Interviewer: The target is the flagellar protein FliJ from Clostridium.

Target sequence: MAKGFKFPLQKVLDIRKDKEDEAVRALQSVQKEKLELENTLQQFKDNYTKYSVIKNGESVVYQKLKRSYLQTVTNAIQNTEMKIEIKDREVNVKREQAKVKQIERKTVEILKEKKYESFIKEEERVEQITNDEFALYAHIRRLERG

Starting binder: GMKESIEQVLKNVKEFLKIDGPDEEEVEAILEILEFALGKPQEPYYKGDMAALIPIIKKYIKALEEILA

The two are predicted to dock like this:
Amino acid sequence: MAKGFKFPLQKVLDIRKDKEDEAVRALQSVQKEKLELENTLQQFKDNYTKYSVIKNGESVVYQKLKRSYLQTVTNAIQNTEMKIEIKDREVNVKREQAKVKQIERKTVEILKEKKYESFIKEEERVEQITNDEFALYAHIRRLERG
Amino acid sequence: GMKESIEQVLKNVKEFLKIDGPDEEEVEAILEILEFALGKPQEPYYKGDMAALIPIIKKYIKALEEILA
């Protein structure tokens, strides 16, 4: 950012950046919780697969035990799927909240960018005037020497 | 629901232990199943250590009975 530029709403921009960061951290926290539930679900599905295999020569009593266990694992899978659905809704809420904060910050940031562009254009205008004045002065000095 | 399915698992574990003597693979499976039902972390069990595992199975059965009571 060029020297001498001052943005009157810098404190507002800083506050909005902080609010955006807060919302993003909240979103990331809920996303992590959802990922942990998804990993748990996969572990239950792997366990279901492990005990779904019927080996030749297994006793009827052992097969019955495995079937009753698979019902318990199915119940755990269903419960975890429900938790993931609830968590996904929380992720969506936090994502919308973060989007709102991003828009609020961007609005002020765009204003800052436009103000900076105007500041740079004014500096270029002043520099051109100064350069024209030096060229005129140098020309006058050459005539005075003559 | 979940309680009823766990009660059925416990019934079937007890029936299996009374009628069929489990081999090493079955003992390890019963431990895994009981640990799942108790909400415990799964423990790796060393193959060939069956005599040490039977008391653990009995302890887990008793713990489940107390929870389901």

Designer: All structures and binding outcomes here are computed predictions, which only experiments could confirm.

Interviewer: The first trial makes two binder replacements, p.Ala37Leu and p.Gln42Phe. What happens?

Designer: By the model, the design is more likely to bind, and it becomes the incumbent. Neither original residue has a steady target contact. Leu37 now reaches from helix 2 to target Tyr69, while Phe42 in helix 3 finds no lasting partner. Leucine plausibly fills space that alanine leaves, though neither replacement is tested alone.

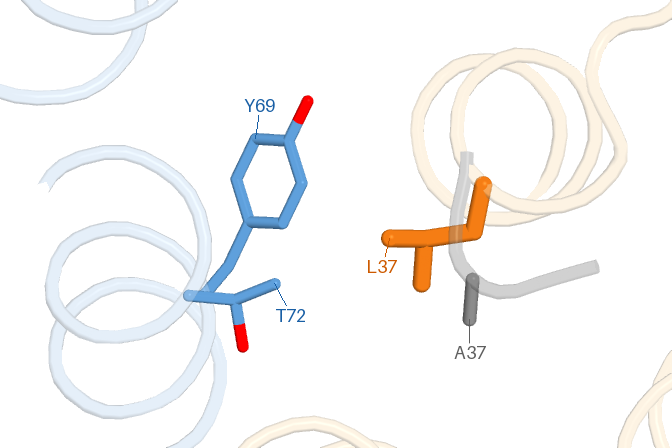
The p.Ala37Leu site near target Tyr69 and Thr72, with the old side chain gray, the new orange and target residues blue. In every panel, a dashed line is a polar contact in that particular model; only those that persist from model to model count as bonds in the text.

Interviewer: What about p.Ala29Ser with p.Leu37Trp?

Designer: Predicted binding is about as likely, so the incumbent stays. Both new helix 2 residues add hydrogen bonds, Ser29 to target Tyr62 and Trp37 to target Tyr69, and the tryptophan also reaches target Phe44 and Thr72. Contacts lost along binder helix 1 may offset these gains.

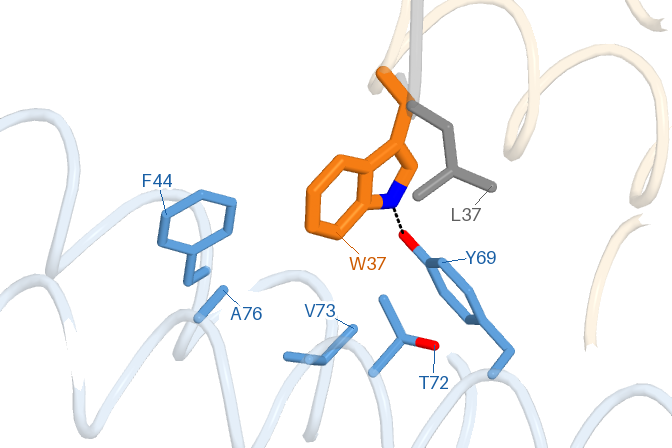
The p.Leu37Trp site with target Phe44, Tyr69 and Thr72.

Interviewer: And p.Val13Ala with p.Glu26Arg?

Designer: That pair is far less likely to bind, by the model. Ala13 in helix 1 scarcely reaches target Leu65, where valine rested. Arg26 in helix 2 still meets target Tyr62 but lacks glutamate's hydrogen bonds to the side chain and backbone of target Ser59. Either loss could matter.

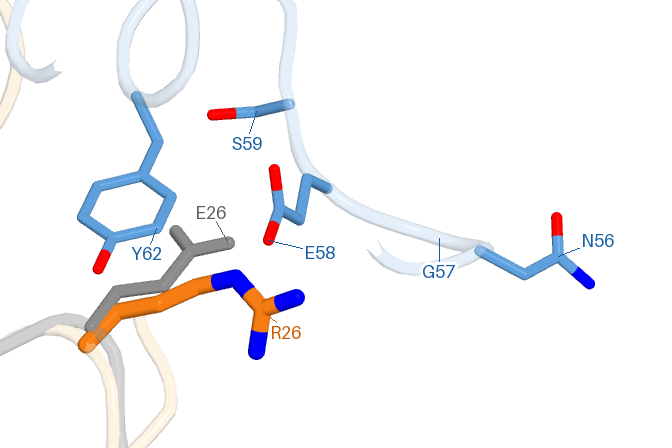
The p.Glu26Arg site with target Glu58, Ser59 and Tyr62.

Interviewer: How do p.Ile19Met and p.Glu26Met fare?

Designer: The model finds binding far less likely and cannot place the binder reliably. In the incumbent, the binder's loop residue Ile19 rests against target Val61, and Glu26 holds target Ser59. Methionine is a poor hydrogen-bond acceptor, so I suspect that hold is lost.

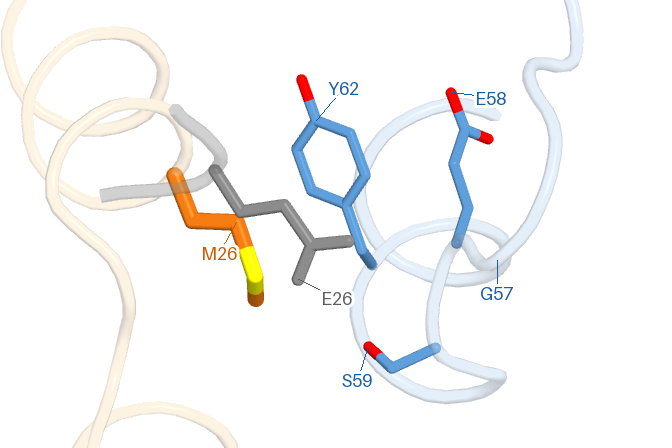
The p.Glu26Met site with target Ser59 and Tyr62.

Interviewer: What follows from p.Met2Glu and p.Glu15Arg, both in helix 1?

Designer: Binding becomes less likely, by the model. Met2 lies against target Asn75 and Ala76, whereas Glu2 only grazes the asparagine. Arg15 gives up glutamate's salt bridge to target Lys64, which shares its positive charge. Helix 1 also loses contacts with target Thr72, suggesting a looser fit.

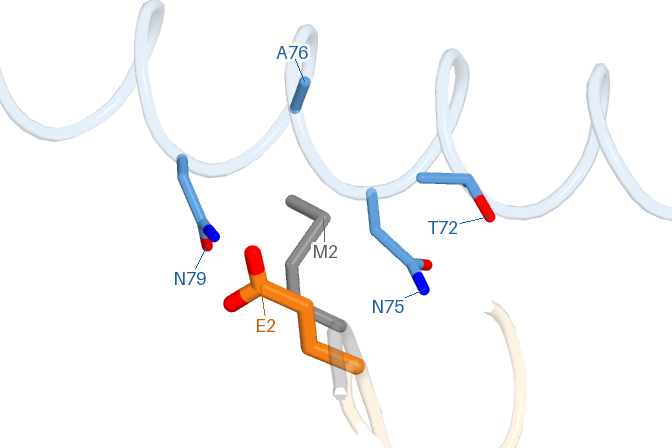
The p.Met2Glu site with target Thr72, Asn75 and Ala76.

Interviewer: Suppose p.Glu15Arg comes with p.Val9Ala instead?

Designer: Then predicted binding is far less likely, with no dependable structure. Val9 in helix 1 normally nestles against target Ser68 and Tyr69, and alanine may be too short to do so. Since both trials share Arg15, trimming Val9 seems costlier than replacing Met2.

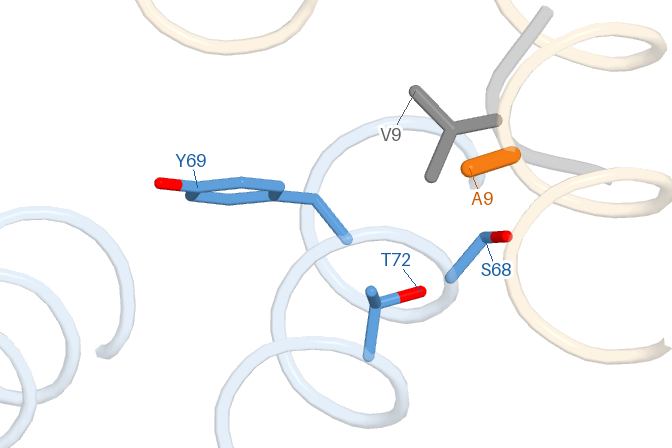
The p.Val9Ala site with target Ser68, Tyr69 and Thr72.

Interviewer: What do p.Glu26Trp, p.Ile30Met and p.Leu37Asp do in helix 2?

Designer: They leave the design far less likely to bind, by the model, and its placement uncertain. The incumbent's Ile30 sits against target Tyr62 and Leu65. Reshaping that contact, removing the glutamate that holds target Ser59, or putting a charge against target Tyr69 could each contribute.

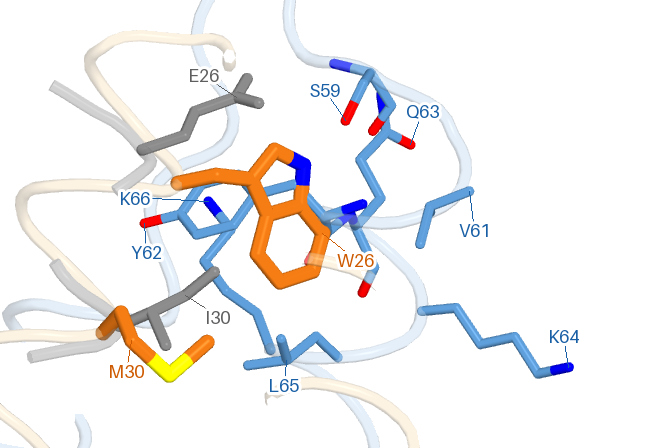
The p.Glu26Trp and p.Ile30Met sites, overlaid on the earlier pose, with target Ser59, Tyr62 and Leu65.

Interviewer: And p.Ile19Thr, p.Glu26Gln and p.Leu37Lys?

Designer: The model rates binding far less likely and offers no trustworthy arrangement. Threonine and lysine bring polarity where hydrophobic side chains met target Val61 and Tyr69. Glutamine keeps glutamate's shape without its charge, perhaps weakening the bonds to target Ser59.

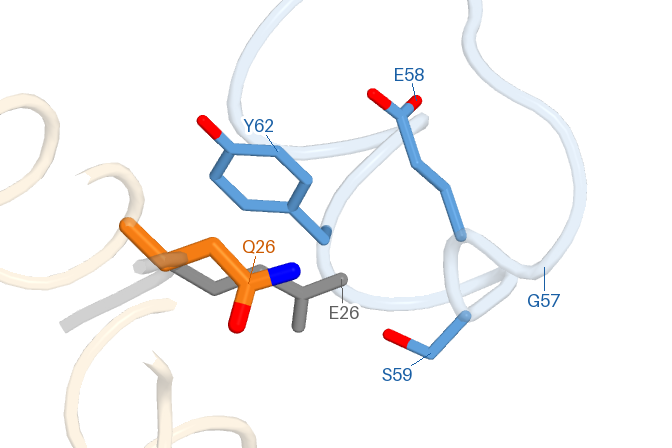
The p.Glu26Gln site with target Ser59 and Tyr62.

Interviewer: What comes of p.Ala29Gly, p.Glu35Arg and p.Tyr45Lys?

Designer: This variant is more likely to bind, by the model, and all three carry forward. Their own contacts don't explain why. Gly29 only brushes target Tyr62, where alanine rested, position 35 has no steady partner before or after, and Lys45 sits near the like-charged target Lys83. However, binder Pro41 and Phe42 now meet target Phe44, and Phe42 also gains target Thr72, so helix 3 may settle better.

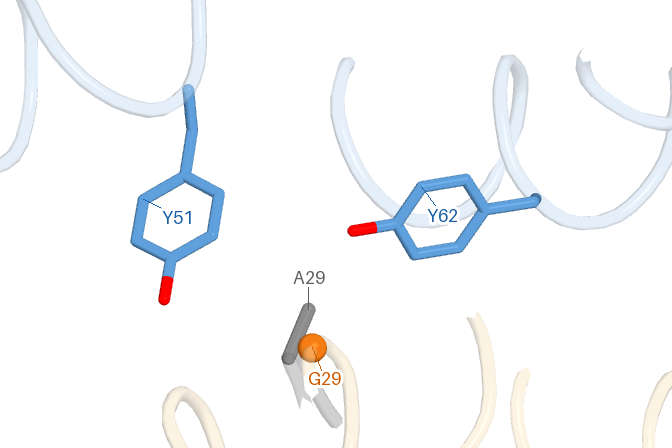
The p.Ala29Gly site with target Tyr51 and Tyr62.

Interviewer: How about p.Glu15Phe with p.Phe42Tyr?

Designer: The modelled likelihood of binding is essentially unchanged, and neither is kept. Position 15 only skims target Val61 either way. Tyr42 retains phenylalanine's contacts with target Phe44, Thr72 and Ala76, suggesting that either aromatic ring serves.

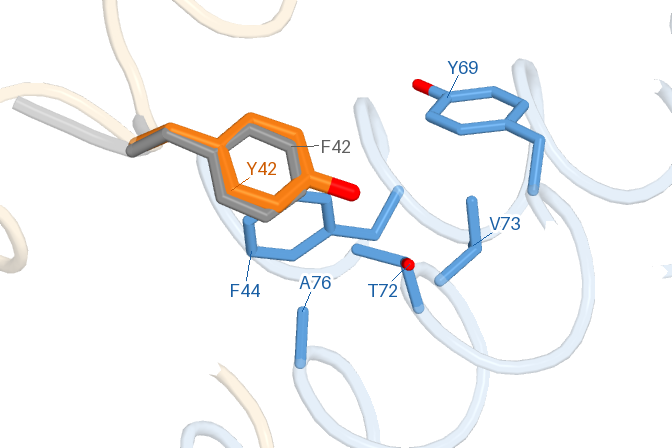
The p.Phe42Tyr site with target Phe44, Thr72 and Ala76.

Interviewer: And p.Ser5Leu with p.Lys45Tyr?

Designer: Together they make binding more likely, by the model, giving a new incumbent. Leu5 in helix 1 gives up serine's side-chain hydrogen bond to target Thr72, keeps the backbone one, and spreads across target Gln71, Thr72 and Asn75. The restored Tyr45 hydrogen-bonds to target Asn79 and removes a possible repulsion from target Lys83.

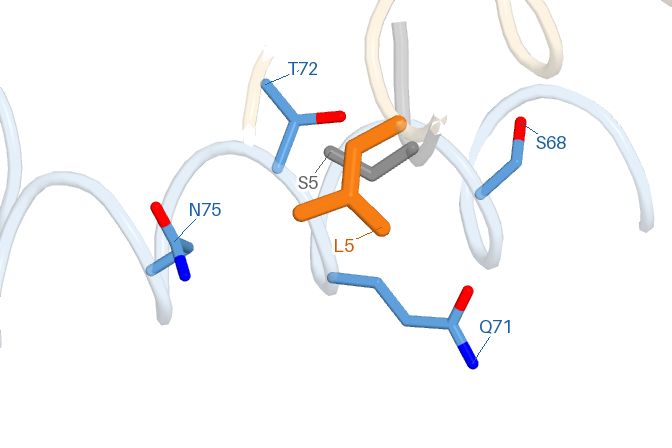
The p.Ser5Leu site with target Gln71, Thr72 and Asn75.

Interviewer: What happens with p.Ile6Ala, p.Glu32Arg and p.Ile33Asn?

Designer: The model makes this design far less likely to bind and positions it differently. Arg32 loses glutamate's salt bridge to target Lys50 and hydrogen bond to target Tyr51. Ile33 lay against target Tyr51 and Tyr69, but polar Asn33 bonds to target Ser68 instead. Position 6 makes only marginal contact either way, so I suspect the helix 2 replacements.

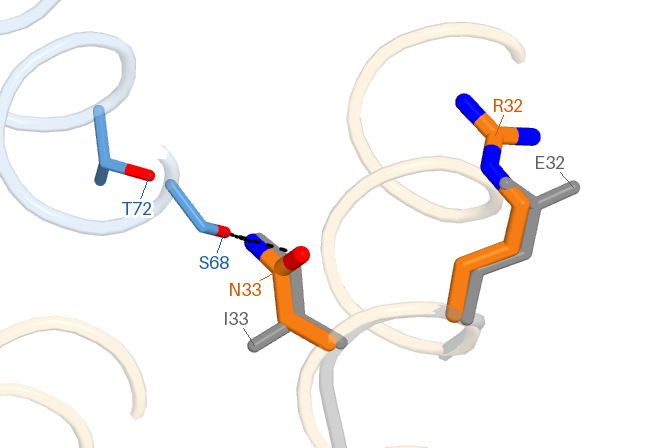
The p.Ile33Asn and p.Glu32Arg sites near target Ser68 and Thr72, with the old binder overlaid on the new pose.

Interviewer: What about p.Phe16Tyr with p.Glu32Ser?

Designer: Binding is about equally likely in the model, so the incumbent stands. Tyr16 in helix 1 keeps target Val61 and adds Tyr62. Ser32 loses the salt bridge yet hydrogen-bonds to target Lys50 and Tyr51, so a neutral polar residue may suffice there, unless Tyr16 is compensating.

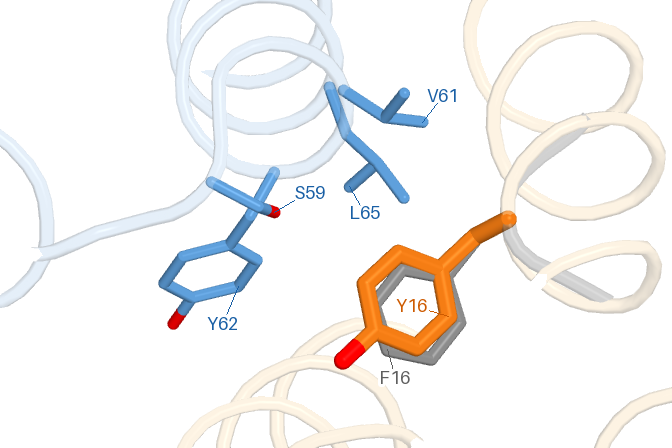
The p.Phe16Tyr site with target Val61 and Tyr62.

Interviewer: And p.Leu5Ser with p.Phe42Gln, both returns to starting residues?

Designer: By the model, they make binding less likely. Ser5 regains its side-chain hydrogen bond to target Thr72, but Gln42 leaves the patch of target Phe44, Thr72 and Ala76. Binder Pro41 and Tyr45 also lose contacts, suggesting that the ring helps seat helix 3.

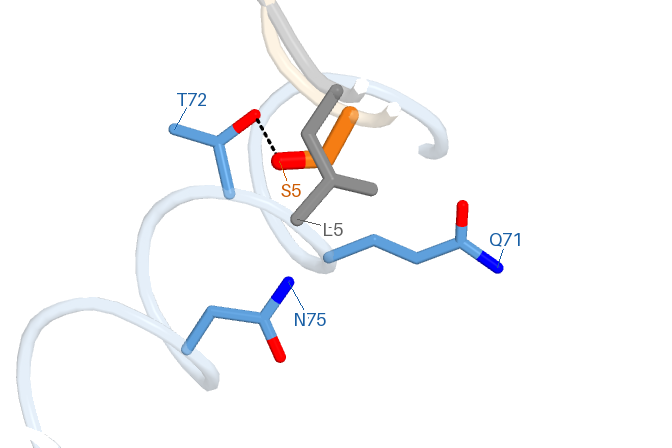
The p.Leu5Ser site with target Gln71, Thr72 and Asn75.

Interviewer: How does the trial of p.Val13Met and p.Pro41Tyr go?

Designer: It comes out far less likely to bind, by the model. Met13 still meets target Leu65, but Tyr41 loses proline's contacts with target Gln43 and Phe44, and binder Phe42 slips off that phenylalanine too. Proline's compact, rigid ring may shape this corner, though methionine's length could also hurt.

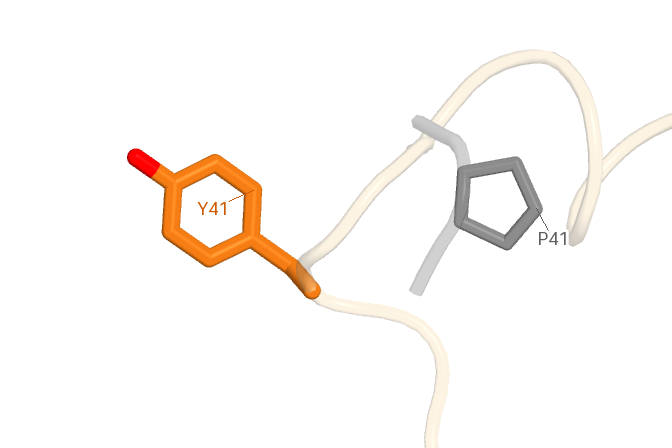
The p.Pro41Tyr site, with the old binder overlaid on the new pose and no target residue near enough to draw.

Interviewer: And p.Glu15Gln, p.Glu26Leu and p.Pro41Lys?

Designer: Predicted binding is far less likely, and no convincing complex emerges. Glu15 is peripheral in the incumbent, so the others seem likelier causes. Leucine's side chain cannot hydrogen-bond to target Ser59, and flexible lysine may not fit target Gln43 and Phe44 as proline does.

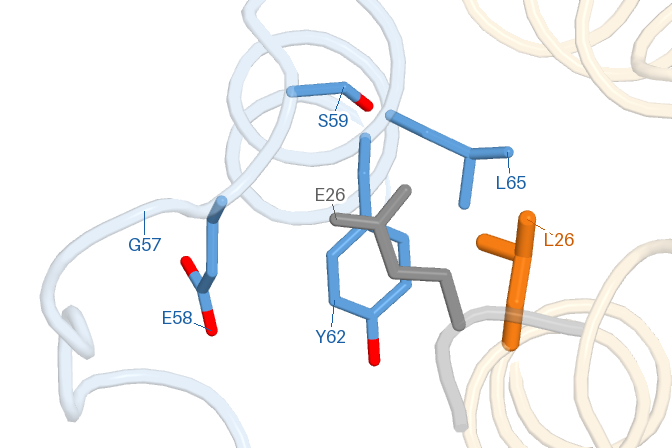
The p.Glu26Leu site, overlaid on the earlier pose, with target Ser59, Tyr62 and Leu65.

Interviewer: What if p.Pro41Lys is paired with p.Leu5Asp?

Designer: That too is far less likely to bind, by the model. Lys41 has no lasting target contact, and binder Phe36 parts from target Gln43 and Asn47. Asp5 hydrogen-bonds to target Asn75 but loses leucine's hold on target Thr72. Both sites may contribute.

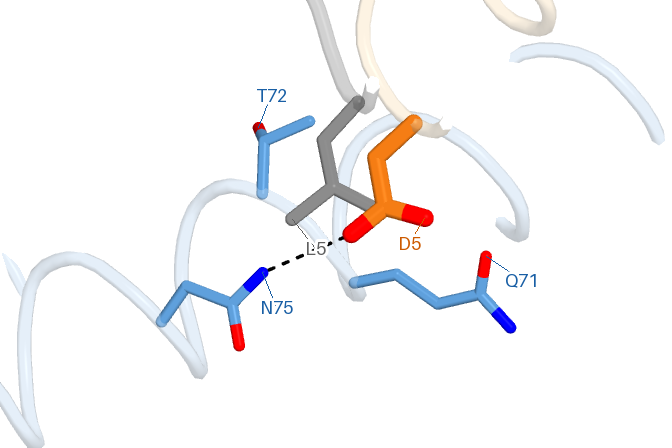
The p.Leu5Asp site with target Gln71, Thr72 and Asn75.

Interviewer: What about p.Leu5Ser with p.Gln8Lys?

Designer: The model sees no real change in the likelihood of binding, and the incumbent remains. Ser5 hydrogen-bonds to target Thr72 and Asn75, while Lys8 meets target Ser68 more fully than glutamine did. Serine's tolerance here points to Gln42 as the problem in the earlier double reversion, although Lys8 could be compensating.

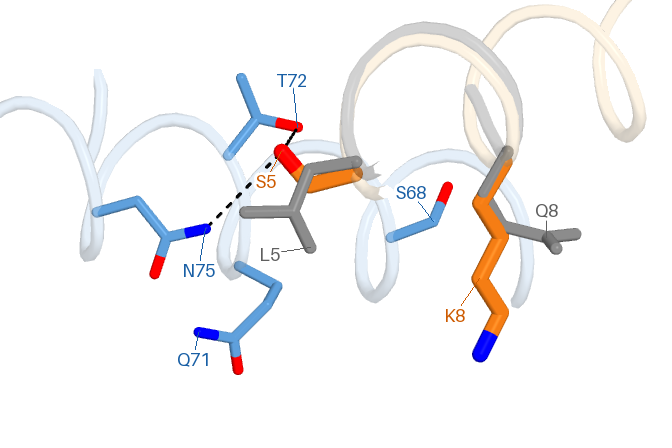
The p.Leu5Ser and p.Gln8Lys sites with target Ser68, Thr72 and Asn75.

Interviewer: And p.Leu5Thr, p.Gly29Tyr and p.Phe36Ser?

Designer: This combination is less likely to bind, by the model. Each adds hydrogen bonding: Thr5 to target Thr72, Tyr29 to target Lys55, and Ser36 to target Asn47 and Tyr69. That may not repay the loss of the Phe36 ring, which covered target Gln43, Phe44 and Asn47.

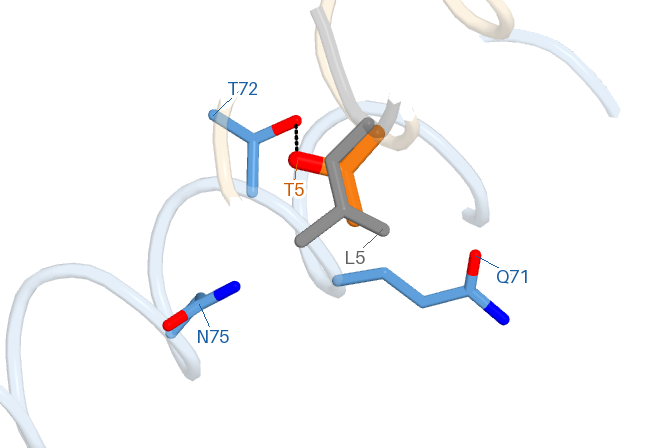
The p.Leu5Thr site with target Gln71, Thr72 and Asn75.

Interviewer: Which design is best overall?

Designer: The incumbent, which by the model is far more likely to bind than the start and has a confidently predicted interface. It carries p.Ser5Leu, p.Ala29Gly, p.Glu35Arg, p.Ala37Leu and p.Gln42Phe, with position 45 back to tyrosine.

Final binder: GMKELIEQVLKNVKEFLKIDGPDEEEVEGILEILRFLLGKPFEPYYKGDMAALIPIIKKYIKALEEILA

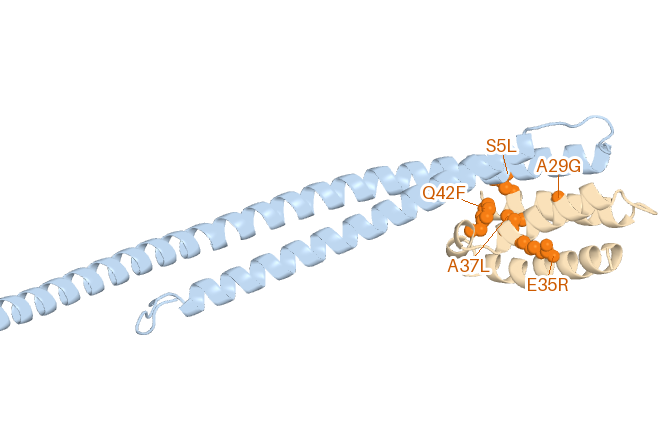
The final complex, with the target pale blue, the binder pale orange and side chains that differ from the start as orange spheres.

Interviewer: So what does this target want from a binder?

Designer: The predictions favor hydrophobic cover along its helices. Binder Val9, Val13, Phe16, Ile19, Ile30, Ile33 and Leu37 cover the target face from Val61 to Tyr69. Binder Met2 and Leu5 lie over target Thr72 and Asn75, though serine can apparently serve at position 5. Around target Phe44, they favor binder Phe36, Pro41 and an aromatic ring at 42.

They also favor well-placed polar partners: binder Glu26 for target Ser59, glutamate or possibly serine at 32 for target Lys50 and Tyr51, and Tyr45 for target Asn79.

They disfavor replacing binder Glu26 or Pro41, shrinking Val9 or Val13, putting charges at 2, 5 or 37, reversing the charge at 32, and making 33 or 36 polar. Since every trial combines replacements, each of these preferences remains an inference.